The N-terminal methionine of the target, a bacterial HTH-like domain-containing protein, sits between the two chains of the starting antibody Fv and hydrogen-bonds to the backbone of both CDR3 loops. Neighboring helices present hydrophobic side chains among charged and polar ones.

Target: MTEKDLGKILKEMHDKAEEGFESTNILLFGIEFAQIILKQNYKSTNIVRASGLHPSYSIELRKGVKLSKFVRPI

Starting Fv: VH: QVQLVQSGAEVKKPGSSVKVSCKASGGTFRNYSMHWVRQAPGQGLEWMGIIFPRIGIAYYNQRFKGRVTITADESTSTAYMELSSLRSEDTAVYYCARADRWFYDSQILDVWGQGTLVTVSS VL: DIVMTQTPLSLSVTPGQPASISCRSSQSLLTSSGYNALHWYLQKPGQSPQLLIYEASNRASGVPDRFSGSGSGTDFTLKISRVEAEDVGVYYCMQGLELSATFGQGTKLEIK

All structures and binding effects here are computed, and none has been tested experimentally. Numbering is sequential along each chain. Binder residues are labeled VH or VL; all others are the target's.

## Step 1: Three loops

VH Ile55His, VH Arg101Lys, VH Asp105Asn and VL Glu98Ala together are predicted to be highly damaging. VH His55 hydrogen-bonds to Glu32 but no longer covers Phe33. VH Lys101 loses the arginine's bonds to the Ile31 and Glu32 backbone, while neutral VH Asn105 gives up the Lys39 salt bridge and bonds to Met1 and Gln40. Any of these losses could contribute. The starting Fv remains the parent sequence, the best design so far.

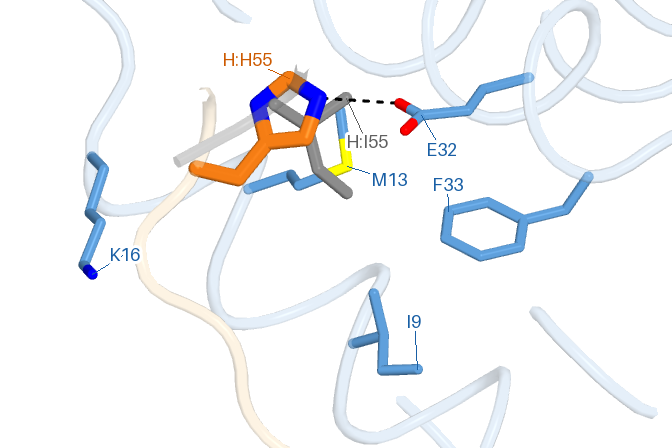
VH Ile55His near Met13, Glu32 and Phe33, with the old side chain gray, the new orange and target residues blue. Dashes in these pictures mark polar contacts in a single prediction; the text follows the consensus of the predictions, so the two can differ.

## Step 2: Polar positions

With VH Arg54Lys, VH Asp105Trp and VL Ser32Leu, the Fv is far less likely to bind, by the model. The original residues form salt bridges with Glu32 and Lys39 and a hydrogen bond to the Gln40 backbone, respectively. Bulky hydrophobic replacements may suit Lys39 and Gln40 poorly, but the variant cannot be placed reliably.

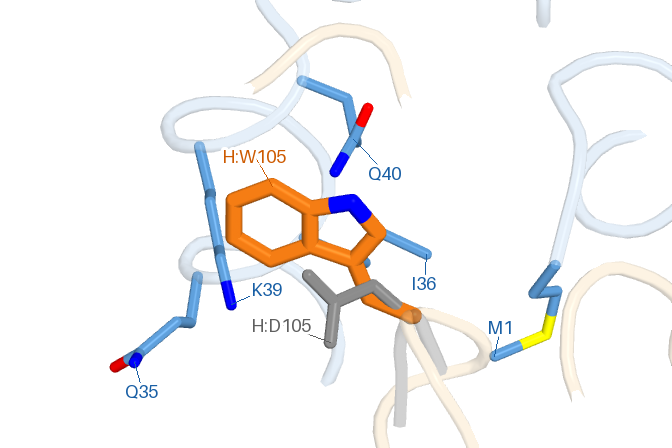
VH Asp105Trp, overlaid on the parent's pose, near Met1, Lys39 and Gln40.

## Step 3: VH position 57

VH Ile57Thr in CDR-H2 is predicted to be tolerated but brings no gain and is not kept. The smaller threonine still rests against Glu12 but loses isoleucine's contact with Lys16. Elsewhere, the bond from VH Asp105 to Gln40 disappears.

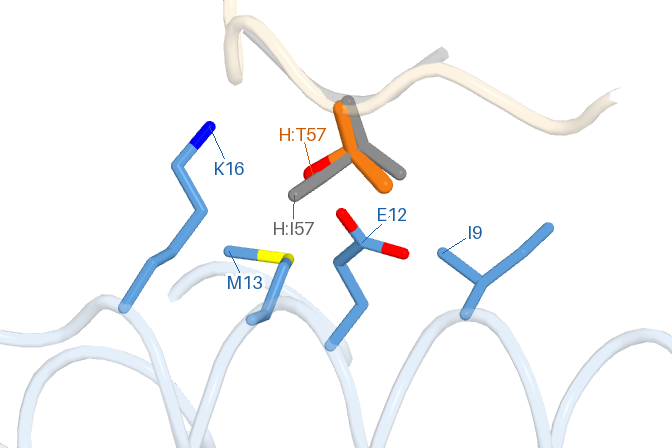
VH Ile57Thr beside Glu12 and Lys16.

## Step 4: CDR-H2

Combining VH Arg54Pro, VH Gly56Tyr and VH Ile57Asp is predicted to be severely damaging. No dependable complex emerges, so the reasons are conjecture: proline cannot form the Glu32 salt bridge, replacing glycine may strain the loop, and aspartate would bring negative charge toward Glu12.

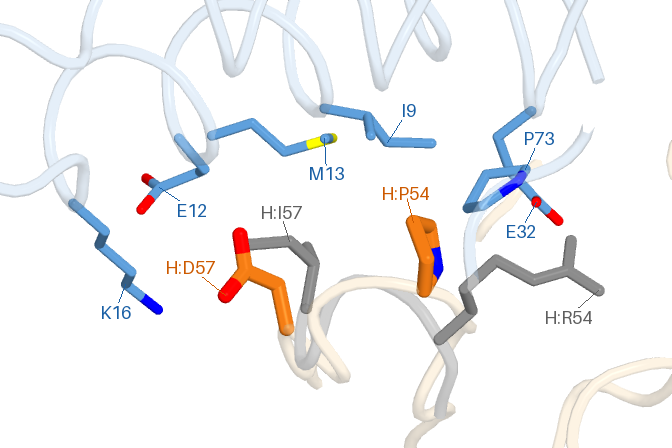
VH Ile57Asp and VH Arg54Pro with Glu12, Lys16, Glu32 and Pro73.

## Step 5: VH position 102

VH Trp102Leu in CDR-H3 is predicted to be advantageous and enters the parent sequence. Tryptophan lies against Gln35, whereas leucine hydrogen-bonds to it through the backbone. A smaller side chain may let the loop settle closer to this polar residue.

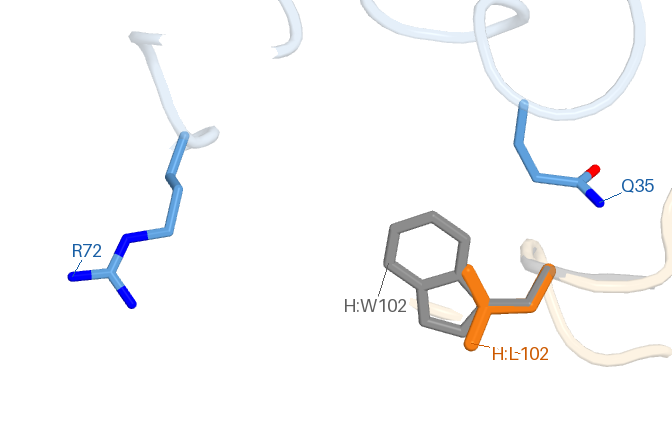
VH Trp102Leu near Gln35 and Arg72.

## Step 6: At the target's termini

The model rates VH Arg30Leu with VH Asp105Ser and VL Leu97Ile as much less likely to bind. Backbone bonds to Met1 survive, but VH Ser105 lacks the Lys39 salt bridge, and VH Leu30 cannot replace arginine's bond to the Ile74 backbone. These polar losses plausibly matter, though neither is isolated.

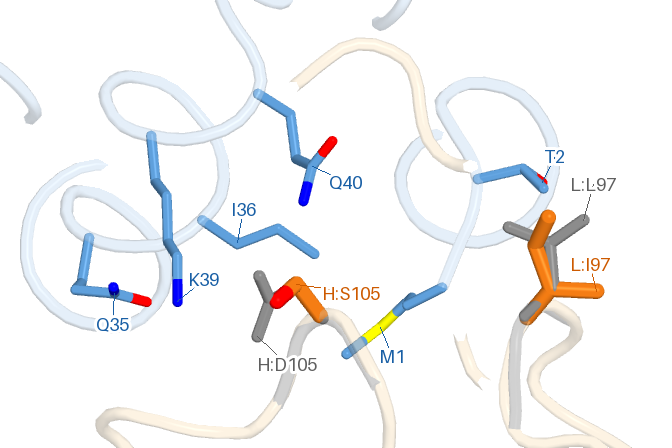
VH Asp105Ser and VL Leu97Ile around Met1, Thr2 and Lys39.

## Step 7: VH position 57 again

VH Ile57Thr, now alongside VH Leu102, is predicted to be damaging and is dropped. As in step 3, threonine keeps Glu12 and loses Lys16, so the contacts do not explain the different outcome.

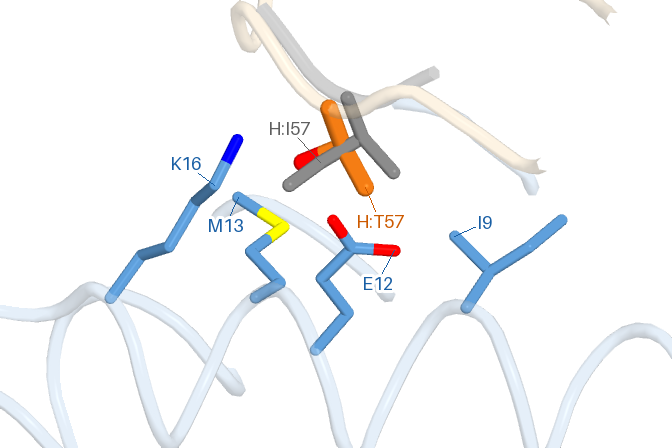
VH Ile57Thr with Ile9, Glu12, Met13 and Lys16.

## Step 8: VH position 59

VH Tyr59Phe in CDR-H2 leaves the Fv about as likely to bind, by the model, and is not adopted. Removing the hydroxyl trades a hydrogen bond to Lys8 for contact with Ile9, while the ring stays against Lys8. VH Ile57 also loses Lys16, and VL Leu99 loses Ile9.

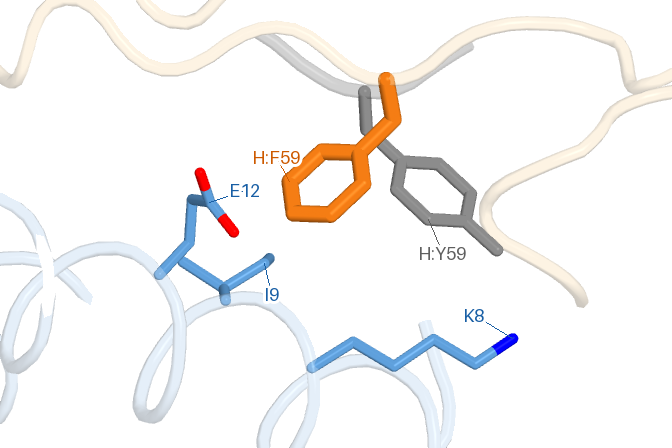
VH Tyr59Phe beside Lys8 and Ile9.

## Step 9: A larger ring

VH Tyr59Trp is predicted to be tolerated, without displacing the parent sequence. The indole spreads over Lys8, Ile9 and Glu12 but lacks tyrosine's hydrogen bond. With step 8, this suggests that aromatic packing can make up for that bond.

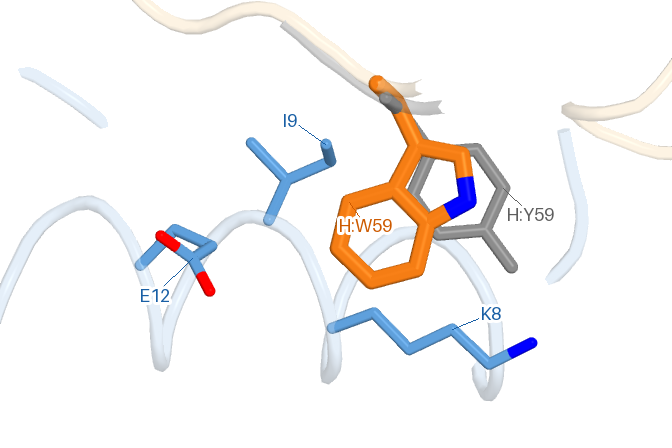
VH Tyr59Trp beside Lys8, Ile9 and Glu12.

## Step 10: CDR-H2 and the VL loops

Together, VH Gly56Gln, VL Thr31Asn, VL Gly96Leu and VL Leu99Tyr are predicted to be very damaging. In the parent, the glycines only graze Lys16 and Met1, while VL Leu99 fits against Asp5 and Ile9. Every replacement is larger, so crowding is possible, but the modeled complex is too uncertain to show it.

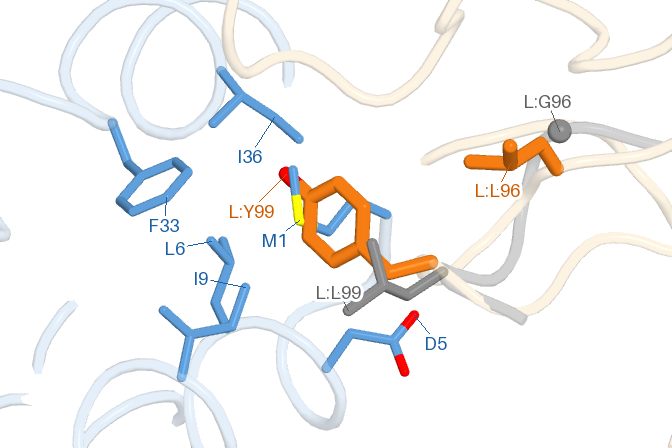
VL Leu99Tyr and VL Gly96Leu, overlaid on the parent's pose, near Met1, Asp5 and Ile9.

## Step 11: VH position 52

VH Phe52Met in CDR-H2 is predicted to be neutral and is not carried forward. Methionine retains Ile9 and Phe33 but loses Met1, and VH Arg101 loses its bond to the Glu32 backbone. A flexible hydrophobic side chain apparently covers enough of this nonpolar patch.

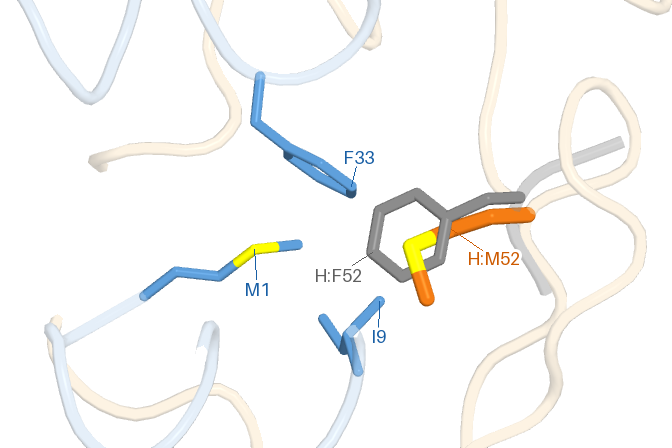
VH Phe52Met among Met1, Ile9 and Phe33.

## Step 12: Both CDR3 loops and CDR-L1

With VH Ala99Ser, VH Leu102Asp, VL Ser33Ala and VL Leu97Phe, the Fv is more likely to bind, by the model, and becomes the parent sequence. VL Ala33 exchanges serine's side-chain bond to Gln40 for packing against Lys39 and Gln40, and VL Thr31 gains a bond to Gln40. VL Phe97 keeps the backbone bond to Met1 and also reaches Thr2.

VH Asp102 only brushes Gln35, VH Ser99 has no stable target contact, and VH Arg101 loses a salt bridge to Glu32. The added VL packing may outweigh these losses, but no single mutation can be credited.

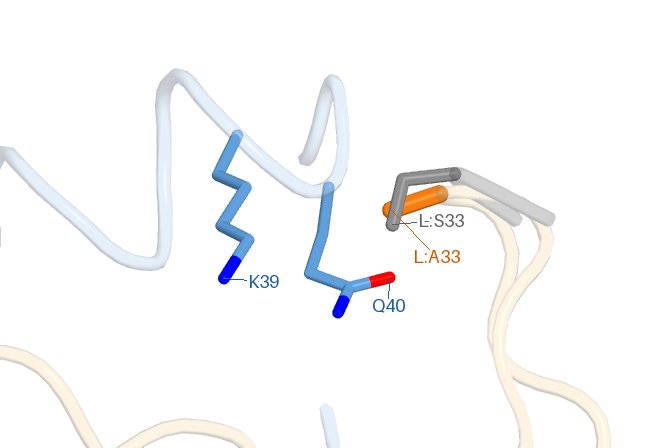
VL Ser33Ala beside Lys39 and Gln40.

## Step 13: Two aromatics and a serine

The combination of VH Phe52Met, VH Tyr104Ile and VL Ser32Gly is predicted to be damaging. Both rings leave Met1, and VH Ile104 also lacks tyrosine's Phe33 contact and Glu32 hydrogen bond. VL Gly32 keeps only part of serine's bonding to Gln40. Since VH Phe52Met alone is tolerated in step 11, the other mutations or their combined effect seem the likelier cause.

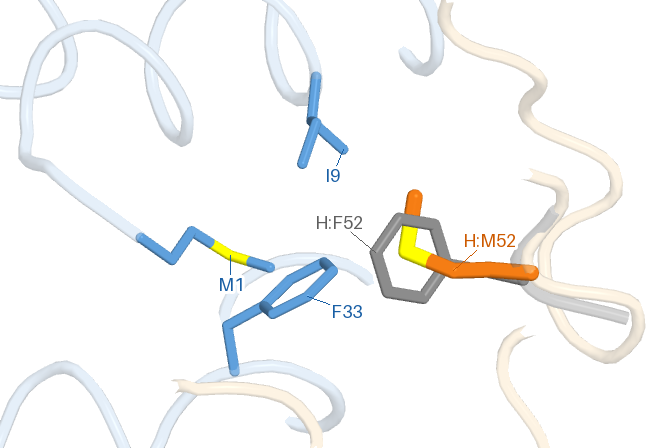
VH Phe52Met with Met1, Ile9 and Phe33.

## Step 14: The CDR1 loops

VH Asn31Asp, VL Ser32Asn and VL Tyr35Asn are jointly predicted to be advantageous, and all join the parent sequence. VL Asn32 lies against Gln40 and preserves the backbone-mediated bonds, while the shorter VL Asn35 largely withdraws from Lys39 and Gln40. VH Asp105 now engages Gln40, and VH Asp102 settles against Gln35. VH Asp31 makes no lasting contact. The gain may reflect a better collective fit around Gln40.

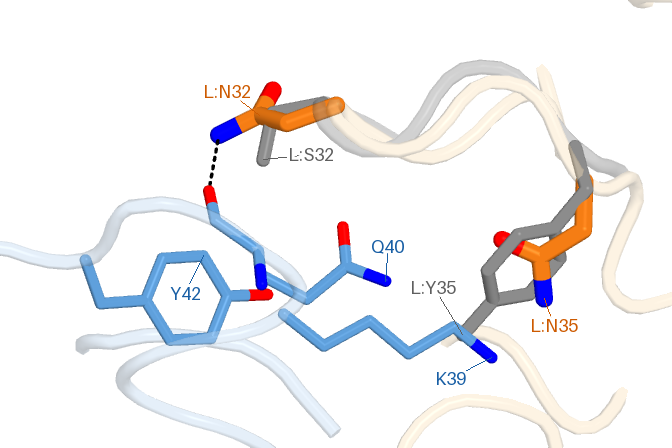
VL Ser32Asn and VL Tyr35Asn near Lys39, Gln40 and Tyr42.

## Step 15: CDR-L1 and CDR-L3

VL Thr31His, VL Asn35Tyr and VL Leu99Asn make binding far less likely, by the model. The restored tyrosine regains Lys39 and Gln40, but VL His31 loses threonine's bond to Gln40, and polar VL Asn99 loses Ile9. VH Phe52 also parts from Phe33, so poorer hydrophobic coverage may contribute.

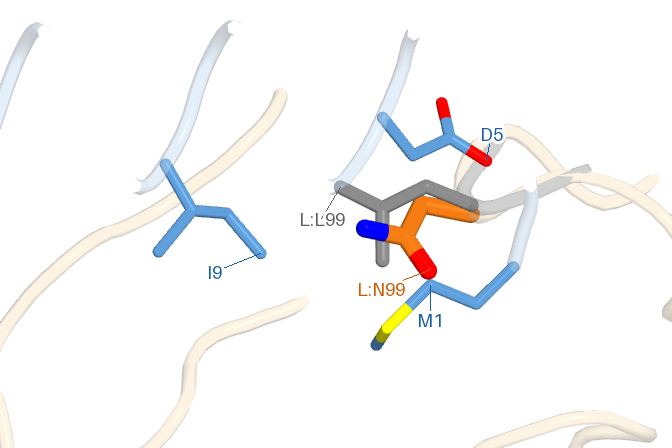
VL Leu99Asn near Met1, Asp5 and Ile9.

## Step 16: Similar side chains

VH Arg54Lys, VH Ile57Leu, VH Tyr104Phe and VL Asn32Thr are predicted to be damaging as a set. VH Lys54 bonds to the Ile74 backbone but loses the Glu32 salt bridge. VH Phe104, lacking the hydroxyl, loses its Glu32 bond along with packing against Glu32 and Ile36. VH Leu57 misses Ile9, while VL Thr32 still bonds to Gln40. Reduced engagement of Glu32 is one plausible cause.

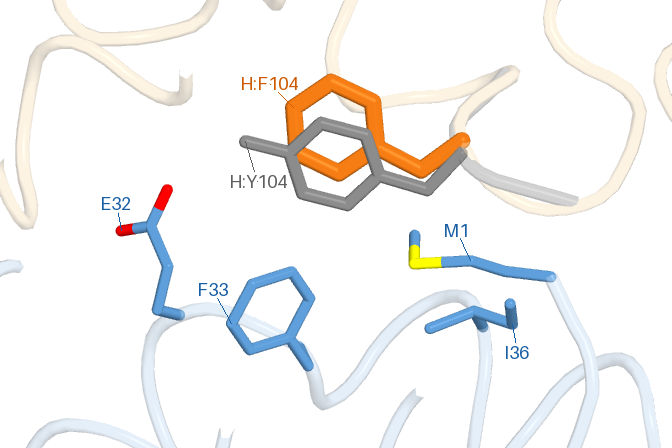
VH Tyr104Phe among Met1, Glu32, Phe33 and Ile36.

## The resulting Fv

The best design comes from step 14 and is far more likely to bind than the starting Fv, by the model. It carries VH Asn31Asp, VH Ala99Ser, VH Trp102Asp (by way of leucine), VL Ser32Asn, VL Ser33Ala, VL Tyr35Asn and VL Leu97Phe.

Final Fv: VH: QVQLVQSGAEVKKPGSSVKVSCKASGGTFRDYSMHWVRQAPGQGLEWMGIIFPRIGIAYYNQRFKGRVTITADESTSTAYMELSSLRSEDTAVYYCARSDRDFYDSQILDVWGQGTLVTVSS VL: DIVMTQTPLSLSVTPGQPASISCRSSQSLLTNAGNNALHWYLQKPGQSPQLLIYEASNRASGVPDRFSGSGSGTDFTLKISRVEAEDVGVYYCMQGFELSATFGQGTKLEIK

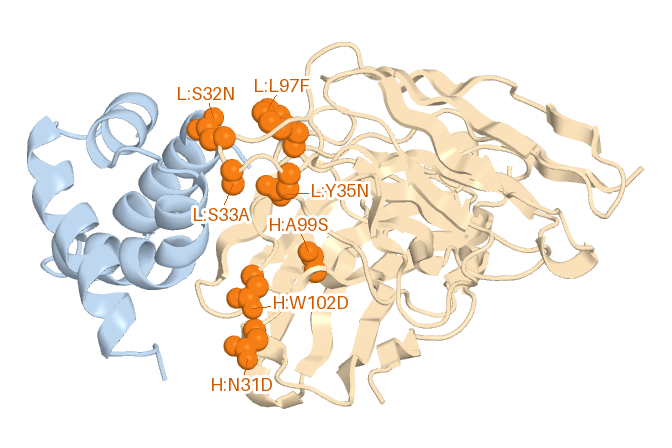
The whole final complex, with the target pale blue, the binder pale orange and side chains that differ from the start as orange spheres.

## What the target wants

The predictions favor hydrophobic cover over Met1, Ile9, Met13 and Phe33, supplied by VH Phe52, VH Ile55, VH Ile57, VH Tyr104 and VL Leu99. Around it they favor complementary charges: VH Arg54 and VH Arg101 at Glu32, and VH Asp105 at Lys39. The backbones of VH Asp105 and VL Phe97 hold Met1, while compact VL Thr31, VL Asn32 and VL Ala33 surround Gln40. VH position 59 accepts each aromatic tried, VH 52 accepts methionine as a lone change, and VH 102 appears to prefer something smaller than tryptophan.

The predictions disfavor removing those salt bridges, even by swapping arginine for lysine, putting polar side chains on the hydrophobic patch, and enlarging VH Gly56 or VL Gly96. These cautions rest mostly on combined mutations, so each position's share is uncertain.